Interviewer: A glutamine sits in a short turn between helices on our target, the antibiotic biosynthesis monooxygenase from Deinococcus. The binder is an antibody Fv, numbered sequentially along each chain.

The target sequence is: MILSHGTLTFPAAPLDTARSMMRDLAAQTRTEPGCLLYQVSENLETPGGFIISEQWESMDAMQVHLNQPEVGELVEKVKGMGVNDLSITAWSAGEATKIM

The starting design is: VH: EVQLQESGPSLVKPSQTLSLTCSVTGDSSFVFFWSWIRKFPGNKLEYMGYILNNGYTYYHPSLKSRISITRDTSKNQYYLQLNSVTTEDTATYYCASNWLSVWGAGTTVTVSS VL: DIVLTQSPATLSVTPGDSVSLSCRASQSVSRYLHWYQQKSHESPRLLIKYASERVSGIPSRFSGSGSGTDFTLSINSVETEDFGMYFCQQARSLPLTFGGGTKLEIK

Computed backbone of the complex, before any changes:
Amino acid sequence: MILSHGTLTFPAAPLDTARSMMRDLAAQTRTEPGCLLYQVSENLETPGGFIISEQWESMDAMQVHLNQPEVGELVEKVKGMGVNDLSITAWSAGEATKIM
Amino acid sequence: EVQLQESGPSLVKPSQTLSLTCSVTGDSSFVFFWSWIRKFPGNKLEYMGYILNNGYTYYHPSLKSRISITRDTSKNQYYLQLNSVTTEDTATYYCASNWLSVWGAGTTVTVSS
Amino acid sequence: DIVLTQSPATLSVTPGDSVSLSCRASQSVSRYLHWYQQKSHESPRLLIKYASERVSGIPSRFSGSGSGTDFTLSINSVETEDFGMYFCQQARSLPLTFGGGTKLEIK
């Protein structure tokens, strides 16, 4: 199982376009093969900051996602909106343990 | 905008190693992975594999034993190495960025004695 | 590997004609089927994503339909700049695969 953590910051307010676009991305991505979780959140400590939490069955499933043209189009769009800090890191996860 | 240019030999002998370079110019700050695709005589396209910015690679299973994709971030270059070539590896080779959105012009490689 | 079979291999038409290009997958790719155009001396260009969604800037005379295993690219009233190769590509599973292409040529 693959866990992923992504961050990006939209420097301009208002954020309505960014929210709508990120909501649509998350809804679409959840329908993709091998997607176990795709959540987008706003960073309470960073105005315009967004956090992307992802779970994929395998690196192959995540790689198929990264090869979708909608992802490429989103990346170009966020660049056009002034985002210059897009960062995504993934880890191969071991066995999950429920703590609470 | 990013631009891609393939370079390397146009003729390689059977059993030798094919080595190609993809040189990148322009703004690549949002390019996260780099692909190699080839077009055979008869227009069949094959997705060969890719490399991520962190060095993680994916290879087509039929090529896995003889393909290597590498990068040199200081030179902004990406490399394809295909070992033990045969005449069936004759093709036009393309590098492409991201989601196959930007492609190089292609370089034709002939494998012949 | 998911095999994509495109037909016909060649379409010869006169500008103004309407045409349909077929792509059939060896197993379901759901909606994860994309269409590319490659004109002479150019790199491939994405036309239609997700079977039916036109990419921004693509003329409305291009449309796509289908899901699962059977897909169609339609061009209403072909223009002279439309001649070239058309490829379908599946992004349902690795390895990513392309169809064999359809050549659209002037009659």
């Amino acid at each position: 199982m693959i866990l992923s953590h992504g961050t990006l910051t939209f420097p301009a307010a208002p954020l309505d376009t960014a929210r709508s676009m990120m909501r649509d991305l998350a809804a679409q991505t959840r329908t993709e093969p091998g997607c176990l979780l795709y959540q987008v959140s706003e960073n309470l400590e960073t105005p315009g900051g967004f956090i992307i939490s992802e779970q994929w069955e395998s690196m192959d499933a995540m790689q198929v996602h990264l090869n979708q043209p909608e992802v490429g189009e989103l990346v170009e769009k966020v660049k056009g909106m002034g985002v210059n800090d897009l960062s995504i890191t993934a880890w191969s996860a071991g066995e999950a343990t429920k703590i609470m | 905008e990013v631009q891609l240019q393939e370079s390397g030999p146009s003729l390689v002998k059977p059993s030798q190693t094919l080595s190609l370079t993809c040189s990148v110019t322009g703004d690549s700050s949002f390019v996260f992975f780099w692909s190699w695709i080839r077009k055979f005589p008869g227009n069949k396209l094959e997705y060969m594999g890719y490399i991520l910015n962190n060095g993680y690679t994916y290879y087509h299973p039929s090529l896995k034993s003889r393909i290597s994709i590498t990068r040199d971030t200081s030179k902004n270059q990406y490399y394809l190495q295909l070992n033990s070539v045969t005449t069936e590896d004759t093709a036009t080779y393309y590098c492409a960025s991201n989601w196959l959105s930007v492609w190089g012009a292609g370089t034709t490689v002939t494998v012949s004695s | 590997d998911i095999v994509l079979t495109q037909s016909p291999a060649t379409l010869s038409v006169t500008p103004g004609d309407s045409v349909s290009l077929s792509c059939r997958a060896s197993q379901s790719v759901s909606r994860y089927l994309h269409w590319y155009q490659q004109k002479s001396h150019e790199s491939p260009r994405l036309l239609i994503k997700y079977a039916s969604e036109r990419v921004s800037g693509i003329p409305s005379r291009f449309s796509g339909s289908g899901s699962g295993t059977d897909f169609t690219l339609s061009i209403n009233s072909v223009e002279t700049e439309d001649f070239g190769m058309y490829f379908c590509q599946q992004a349902r599973s690795l390895p990513l695969t392309f169809g064999g292409g359809t050549k659209l040529e002037i009659k």

How does the antibody meet that glutamine?

Designer: It is target Q68, and light-chain H34 and the backbone of light-chain A91 hydrogen-bond to it. Nearby, heavy-chain F30 lies against a largely hydrophobic patch around target V75, V83 and L86. All the structures and binding changes here are computed, not measured.

Interviewer: Is predicted binding lower or higher after light-chain Y32F?

Designer: Neither; it is essentially the same. In CDR-L1, phenylalanine keeps the tyrosine's packing against target E32 and P33 but lets go of Q68. The hydroxyl seems dispensable here. The starting design remains the current lead.

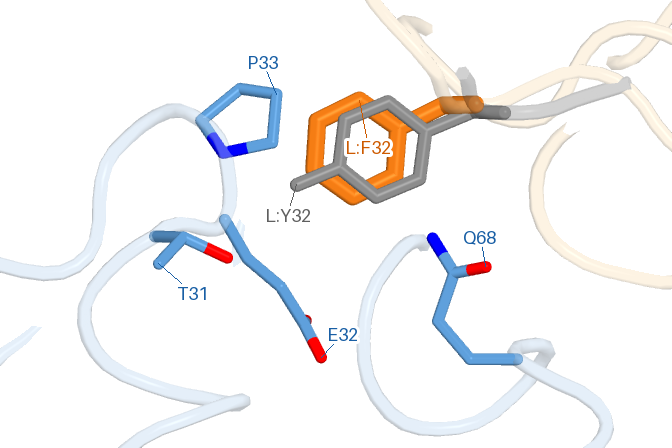
Light-chain Y32F beside target T31, E32, P33 and Q68, with the old side chain gray, the new one orange and the target blue. Only one of the repeated predictions is pictured each time, with dashes for its possible hydrogen bonds; a bond that most other predictions lack is treated as absent in the text.

Interviewer: Do heavy-chain F30L and light-chain Y32D together undermine the current lead?

Designer: Yes, severely, in the prediction, so both are dropped. Heavy-chain F30 had covered target V75, K79, V83, N84 and L86, but the variant cannot be placed reliably. Leucine may cover too little, or aspartate may repel target E32; this step cannot separate them.

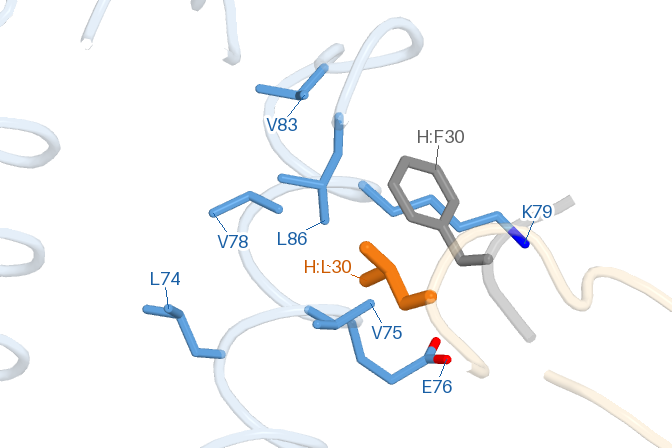
Heavy-chain F30L, laid onto the earlier pose, near target V75, K79, V83 and L86.

Interviewer: Does heavy-chain W99P reduce binding?

Designer: No, it greatly increases predicted binding and gives us a new lead. The CDR-H3 tryptophan had hydrogen-bonded to the backbone of target L66 and packed along L66, N67, Q68, V71, G72 and V75. Proline only grazes L66, so the contacts don't explain the gain. Perhaps it stiffens the loop or relieves crowding.

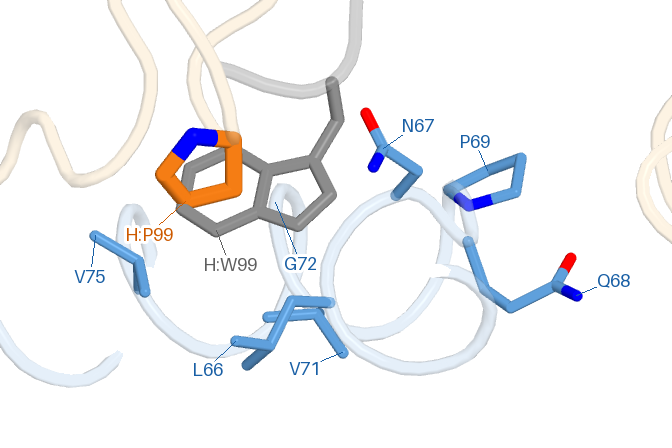
Heavy-chain W99P near target L66, N67, Q68, V71, G72 and V75.

Interviewer: Is binding weaker or stronger with light-chain R92V?

Designer: Neither, according to the prediction. Both side chains rest against target P33 from CDR-L3, which suggests that this contact needs some nonpolar surface but no charge. The arginine stays.

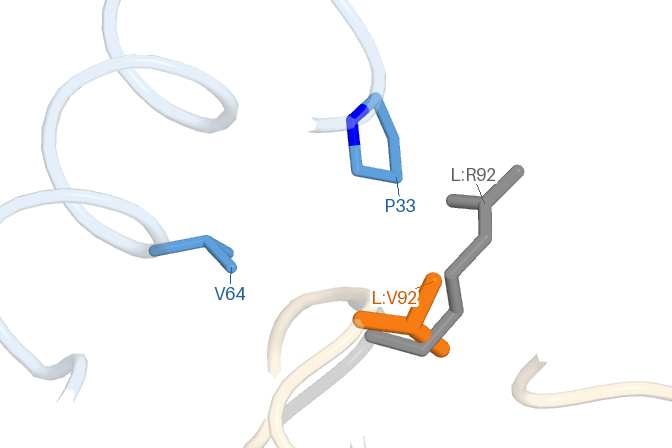
Light-chain R92V near target P33 and V64.

Interviewer: Does light-chain Y32R undercut what the current lead does well?

Designer: Yes, predicted binding falls sharply. In this lead, the tyrosine packs against target E32 and P33 and hydrogen-bonds to the T31 backbone. Arginine leaves no dependable pose, despite the acidic residue nearby. Since phenylalanine was tolerated, I infer that a flat, neutral ring suits this loop. We keep tyrosine.

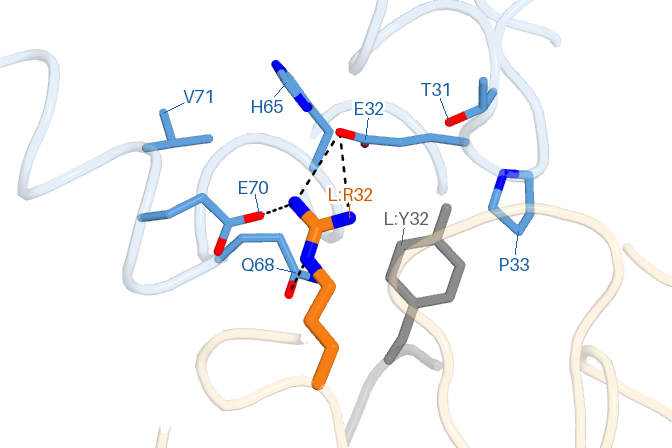
Light-chain Y32R near target T31, E32, P33 and Q68.

Interviewer: Does light-chain A91S weaken binding?

Designer: No, it is predicted to strengthen it, and this becomes the current lead. Serine keeps alanine's backbone hydrogen bond to target Q68 and adds one through its hydroxyl, a small polar group well suited to an amide.

The neighbours adjust too. Light-chain Y50 gains hydrogen bonds to target Q68 and the E70 backbone, and light-chain R31 reaches target Q28. Light-chain H34 gives up its bond to Q68, while light-chain L46 and K49 leave target P69. The gain may reflect this whole rearrangement.

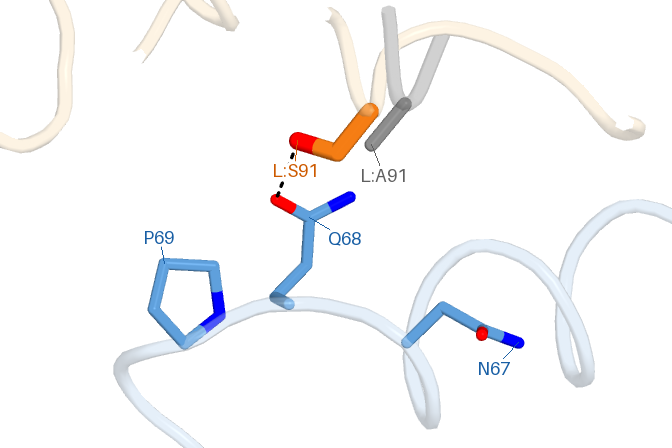
Light-chain A91S beside target N67, Q68 and P69.

Interviewer: Is binding lower or higher after light-chain L94F?

Designer: Much lower, as modelled, so leucine stays. It packs against target Q63 from CDR-L3, whereas phenylalanine also reaches V64 and N67. Light-chain Y32 and Y50 pick up contacts, but Y50 loses its bond to the target E70 backbone. The larger ring may nudge the light chain out of its better position.

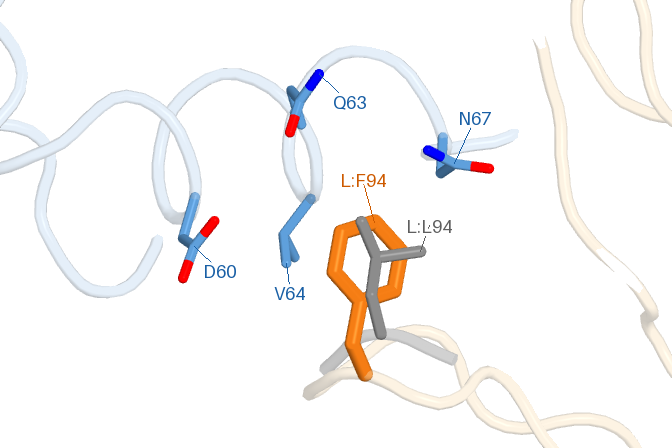
Light-chain L94F near target Q63, V64 and N67.

Interviewer: Do heavy-chain V31T and F32Y set the current lead back?

Designer: No, the pair is predicted to keep pace, and the lead is unchanged. In CDR-H1, neither residue at position 31 makes lasting contact. At 32, tyrosine keeps the packing on target V75, adds V71 and hydrogen-bonds to the G72 backbone, without apparent net benefit.

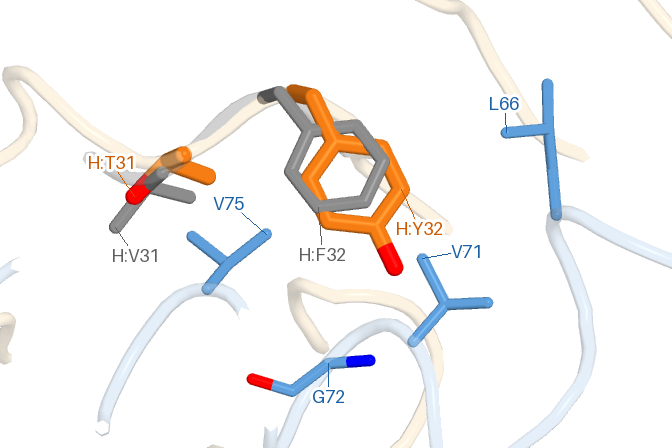
Heavy-chain F32Y and V31T, with target L66, V71, G72 and V75.

Interviewer: Do heavy-chain F33Q and N54P reduce binding?

Designer: No, they increase it in the prediction, and both enter the current lead. Phenylalanine had packed against target L66 and N67; glutamine instead hydrogen-bonds to N67, amide to amide. Heavy-chain F32 now reaches target L66 and V71, and heavy-chain L52 also settles on L66. Position 54 has no steady contact either way, but proline could shape CDR-H2, so neither mutation gets sole credit.

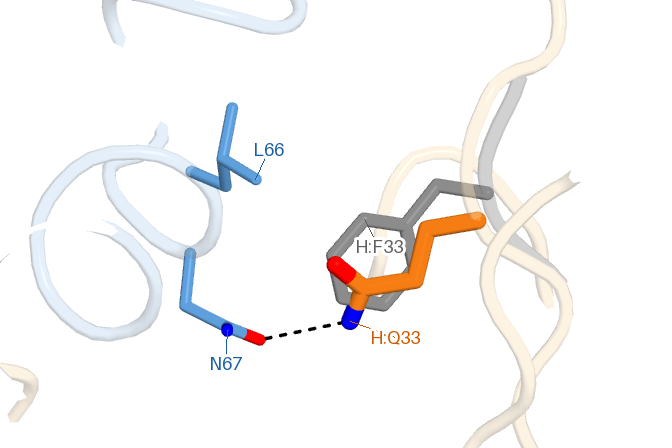
Heavy-chain F33Q beside target L66 and N67.

Interviewer: Does binding go down or up with heavy-chain Q33Y?

Designer: Down, by the prediction, so glutamine stays. Tyrosine still hydrogen-bonds to target N67 and also packs against it, but neighbouring heavy-chain F32 loses target V75. A slimmer side chain at 33 may leave that neighbour room to sit properly.

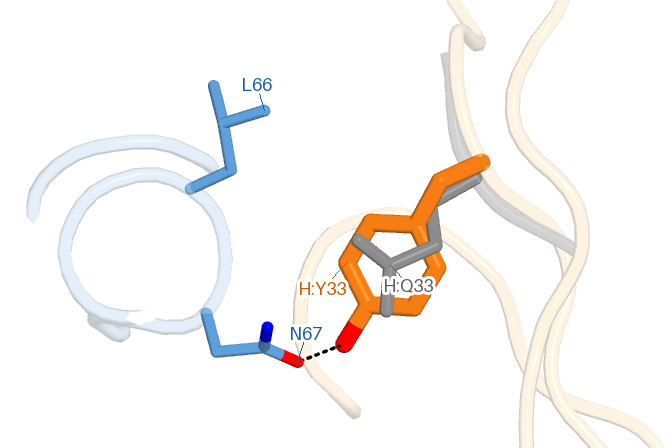
Heavy-chain Q33Y beside target L66 and N67.

Interviewer: Do light-chain Y32H and Y50F undermine the current lead?

Designer: Yes, the predicted loss is large, and neither is kept. Histidine swaps packing on target P33 and Q68 for a hydrogen bond to Q68. In CDR-L2, phenylalanine cannot make tyrosine's bonds to Q68 and the E70 backbone, and it leaves Q68 and P69 to lie against target Q28 and E70. New contacts to target K79 and P69 elsewhere don't compensate. The missing hydroxyl is a plausible cause, but histidine may share the blame.

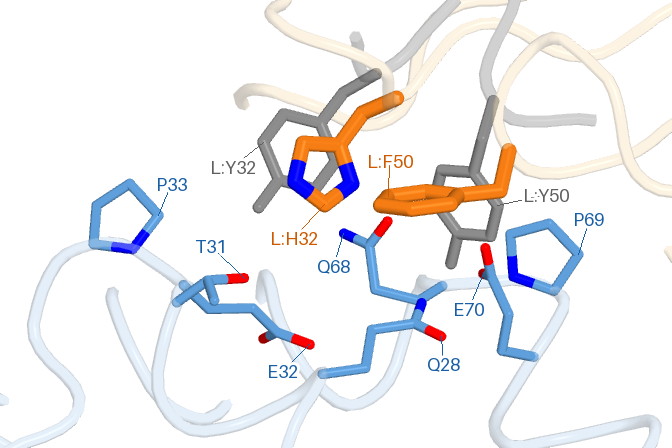
Light-chain Y50F and Y32H near target Q28, P33, Q68, P69 and E70.

Interviewer: Does heavy-chain L52W cost any binding?

Designer: No, predicted binding holds. From CDR-H2, tryptophan extends leucine's contact with target L66 to M59 and Q63. Hydrogen bonds to target K79 and N67 appear elsewhere, but heavy-chain F32 loses L66. These changes may cancel out, and leucine is retained.

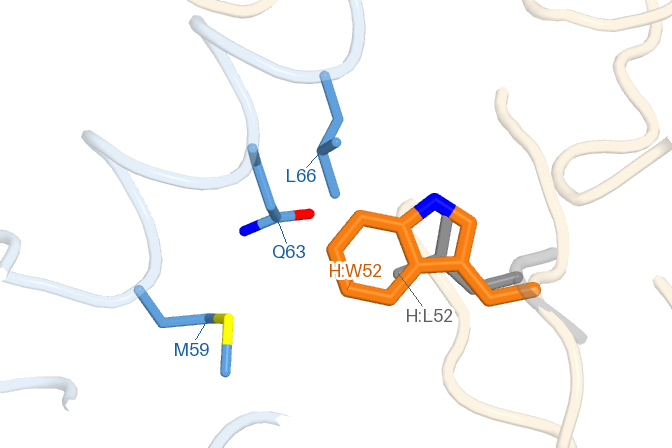
Heavy-chain L52W near target M59, Q63 and L66.

Interviewer: Is binding lower or higher after heavy-chain N98S and P99E?

Designer: Far lower, as computed, so both are discarded. The asparagine brushes target G72 and V75, while serine makes no stable contact. Proline, by now resting on target N67, gives way to a glutamate against G72. Light-chain K49 regains target P69, but heavy-chain Y47 loses its bond to N67 and heavy-chain L52 leaves L66. A looser loop or a poorly placed charge could be responsible, though the mutations aren't tested separately.

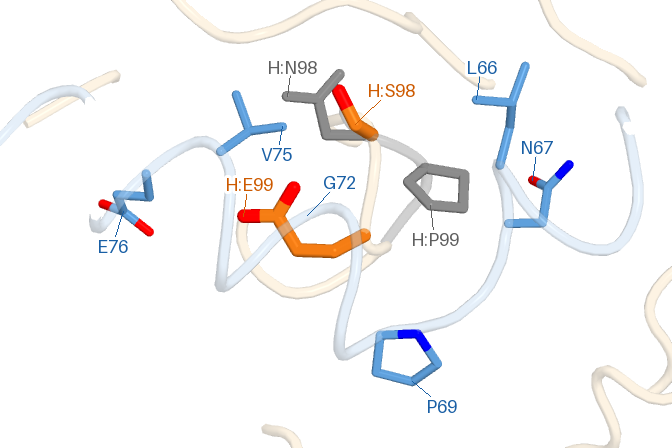
Heavy-chain P99E and N98S near target L66, N67, G72 and V75.

Interviewer: Does heavy-chain D27N erode what the current lead has?

Designer: No, it stays level in the prediction. The CDR-H1 aspartate forms a salt bridge with target K79, which asparagine hardly reaches. That bridge seems to contribute little, perhaps because water competes for both charges. The lead keeps aspartate.

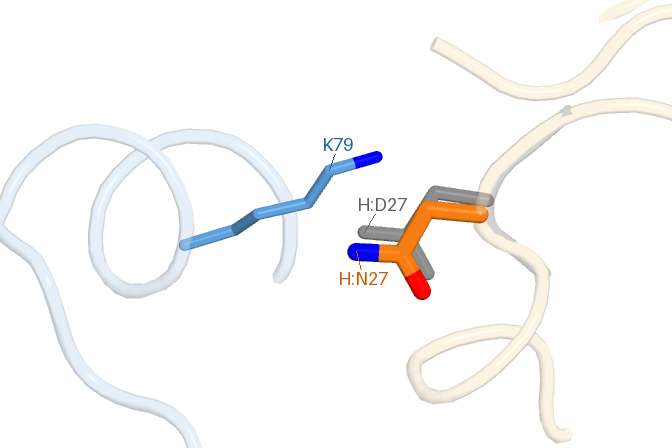
Heavy-chain D27N beside target K79.

Interviewer: Do heavy-chain F32Y and light-chain S93W reduce binding?

Designer: No, modelled binding is about the same, and neither is adopted. Tyrosine keeps the packing on target L66, V71 and V75, and adds packing and a backbone hydrogen bond at G72. The light-chain serine skims target V64, while tryptophan finds no lasting contact. Heavy-chain Y50 replaces Y47 in bonding to target N67. Again, a hydroxyl at heavy-chain 32 brings no evident advantage.

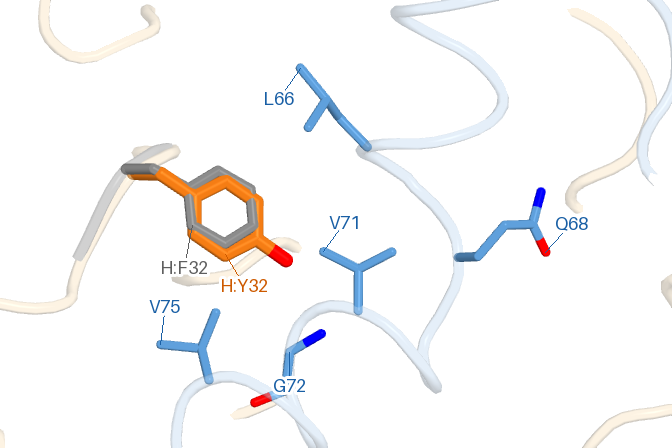
Heavy-chain F32Y near target L66, V71, G72 and V75.

Interviewer: Is binding weaker or stronger with heavy-chain F32L?

Designer: Weaker, the prediction says. Phenylalanine spans target L66, V71 and V75, but leucine holds only V75. With tyrosine tolerated in both pairings, this patch appears to need an aromatic ring's reach. Phenylalanine stays.

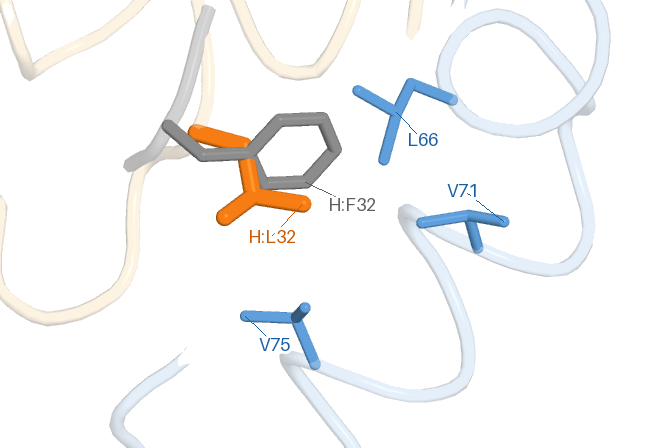
Heavy-chain F32L near target L66, V71 and V75.

Interviewer: Which design comes out best overall?

Designer: The one carrying heavy-chain F33Q, N54P and W99P with light-chain A91S. It is predicted to bind far better than the start, and its interface is modelled with confidence.

Its sequence is: VH: EVQLQESGPSLVKPSQTLSLTCSVTGDSSFVFQWSWIRKFPGNKLEYMGYILNPGYTYYHPSLKSRISITRDTSKNQYYLQLNSVTTEDTATYYCASNPLSVWGAGTTVTVSS VL: DIVLTQSPATLSVTPGDSVSLSCRASQSVSRYLHWYQQKSHESPRLLIKYASERVSGIPSRFSGSGSGTDFTLSINSVETEDFGMYFCQQSRSLPLTFGGGTKLEIK

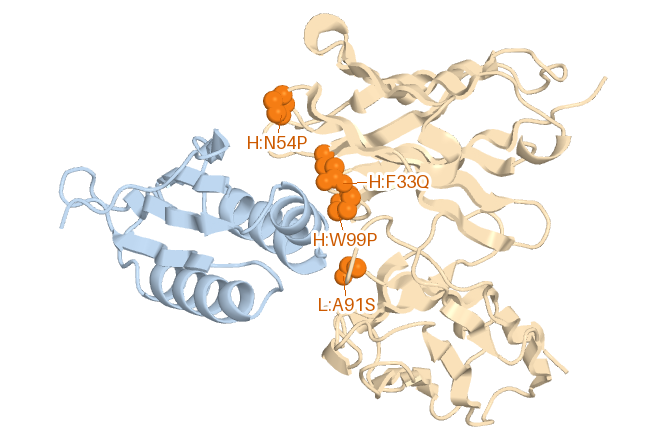
The final complex, with the target pale blue, the binder pale orange and side chains that differ from the start as orange spheres.

Interviewer: So what does this target want from a binder?

Designer: The predictions favor compact polar partners for its central amides: light-chain S91 for target Q68 and heavy-chain Q33 for target N67, supported by light-chain Y50 and heavy-chain Y47. At heavy-chain 99, they strongly prefer proline to tryptophan.

Around that centre, they favor aromatic rings at heavy-chain 32, over target L66, V71 and V75, and at light-chain 32, against target P33. Heavy-chain F30 covers the patch around target V83 and L86, though its contribution is never isolated. Heavy-chain 27 and 52 and light-chain 92 tolerate the alternatives tried.

They argue against extra bulk at light-chain 94 or heavy-chain 33, leucine at heavy-chain 32 and arginine at light-chain 32. Acidic residues at light-chain 32 or heavy-chain 99, and removal of the light-chain Y50 hydroxyl, are also suspect, though seen only in paired mutations. On this target, a side chain that fits without displacing its neighbours tends to be favored over one that simply touches more.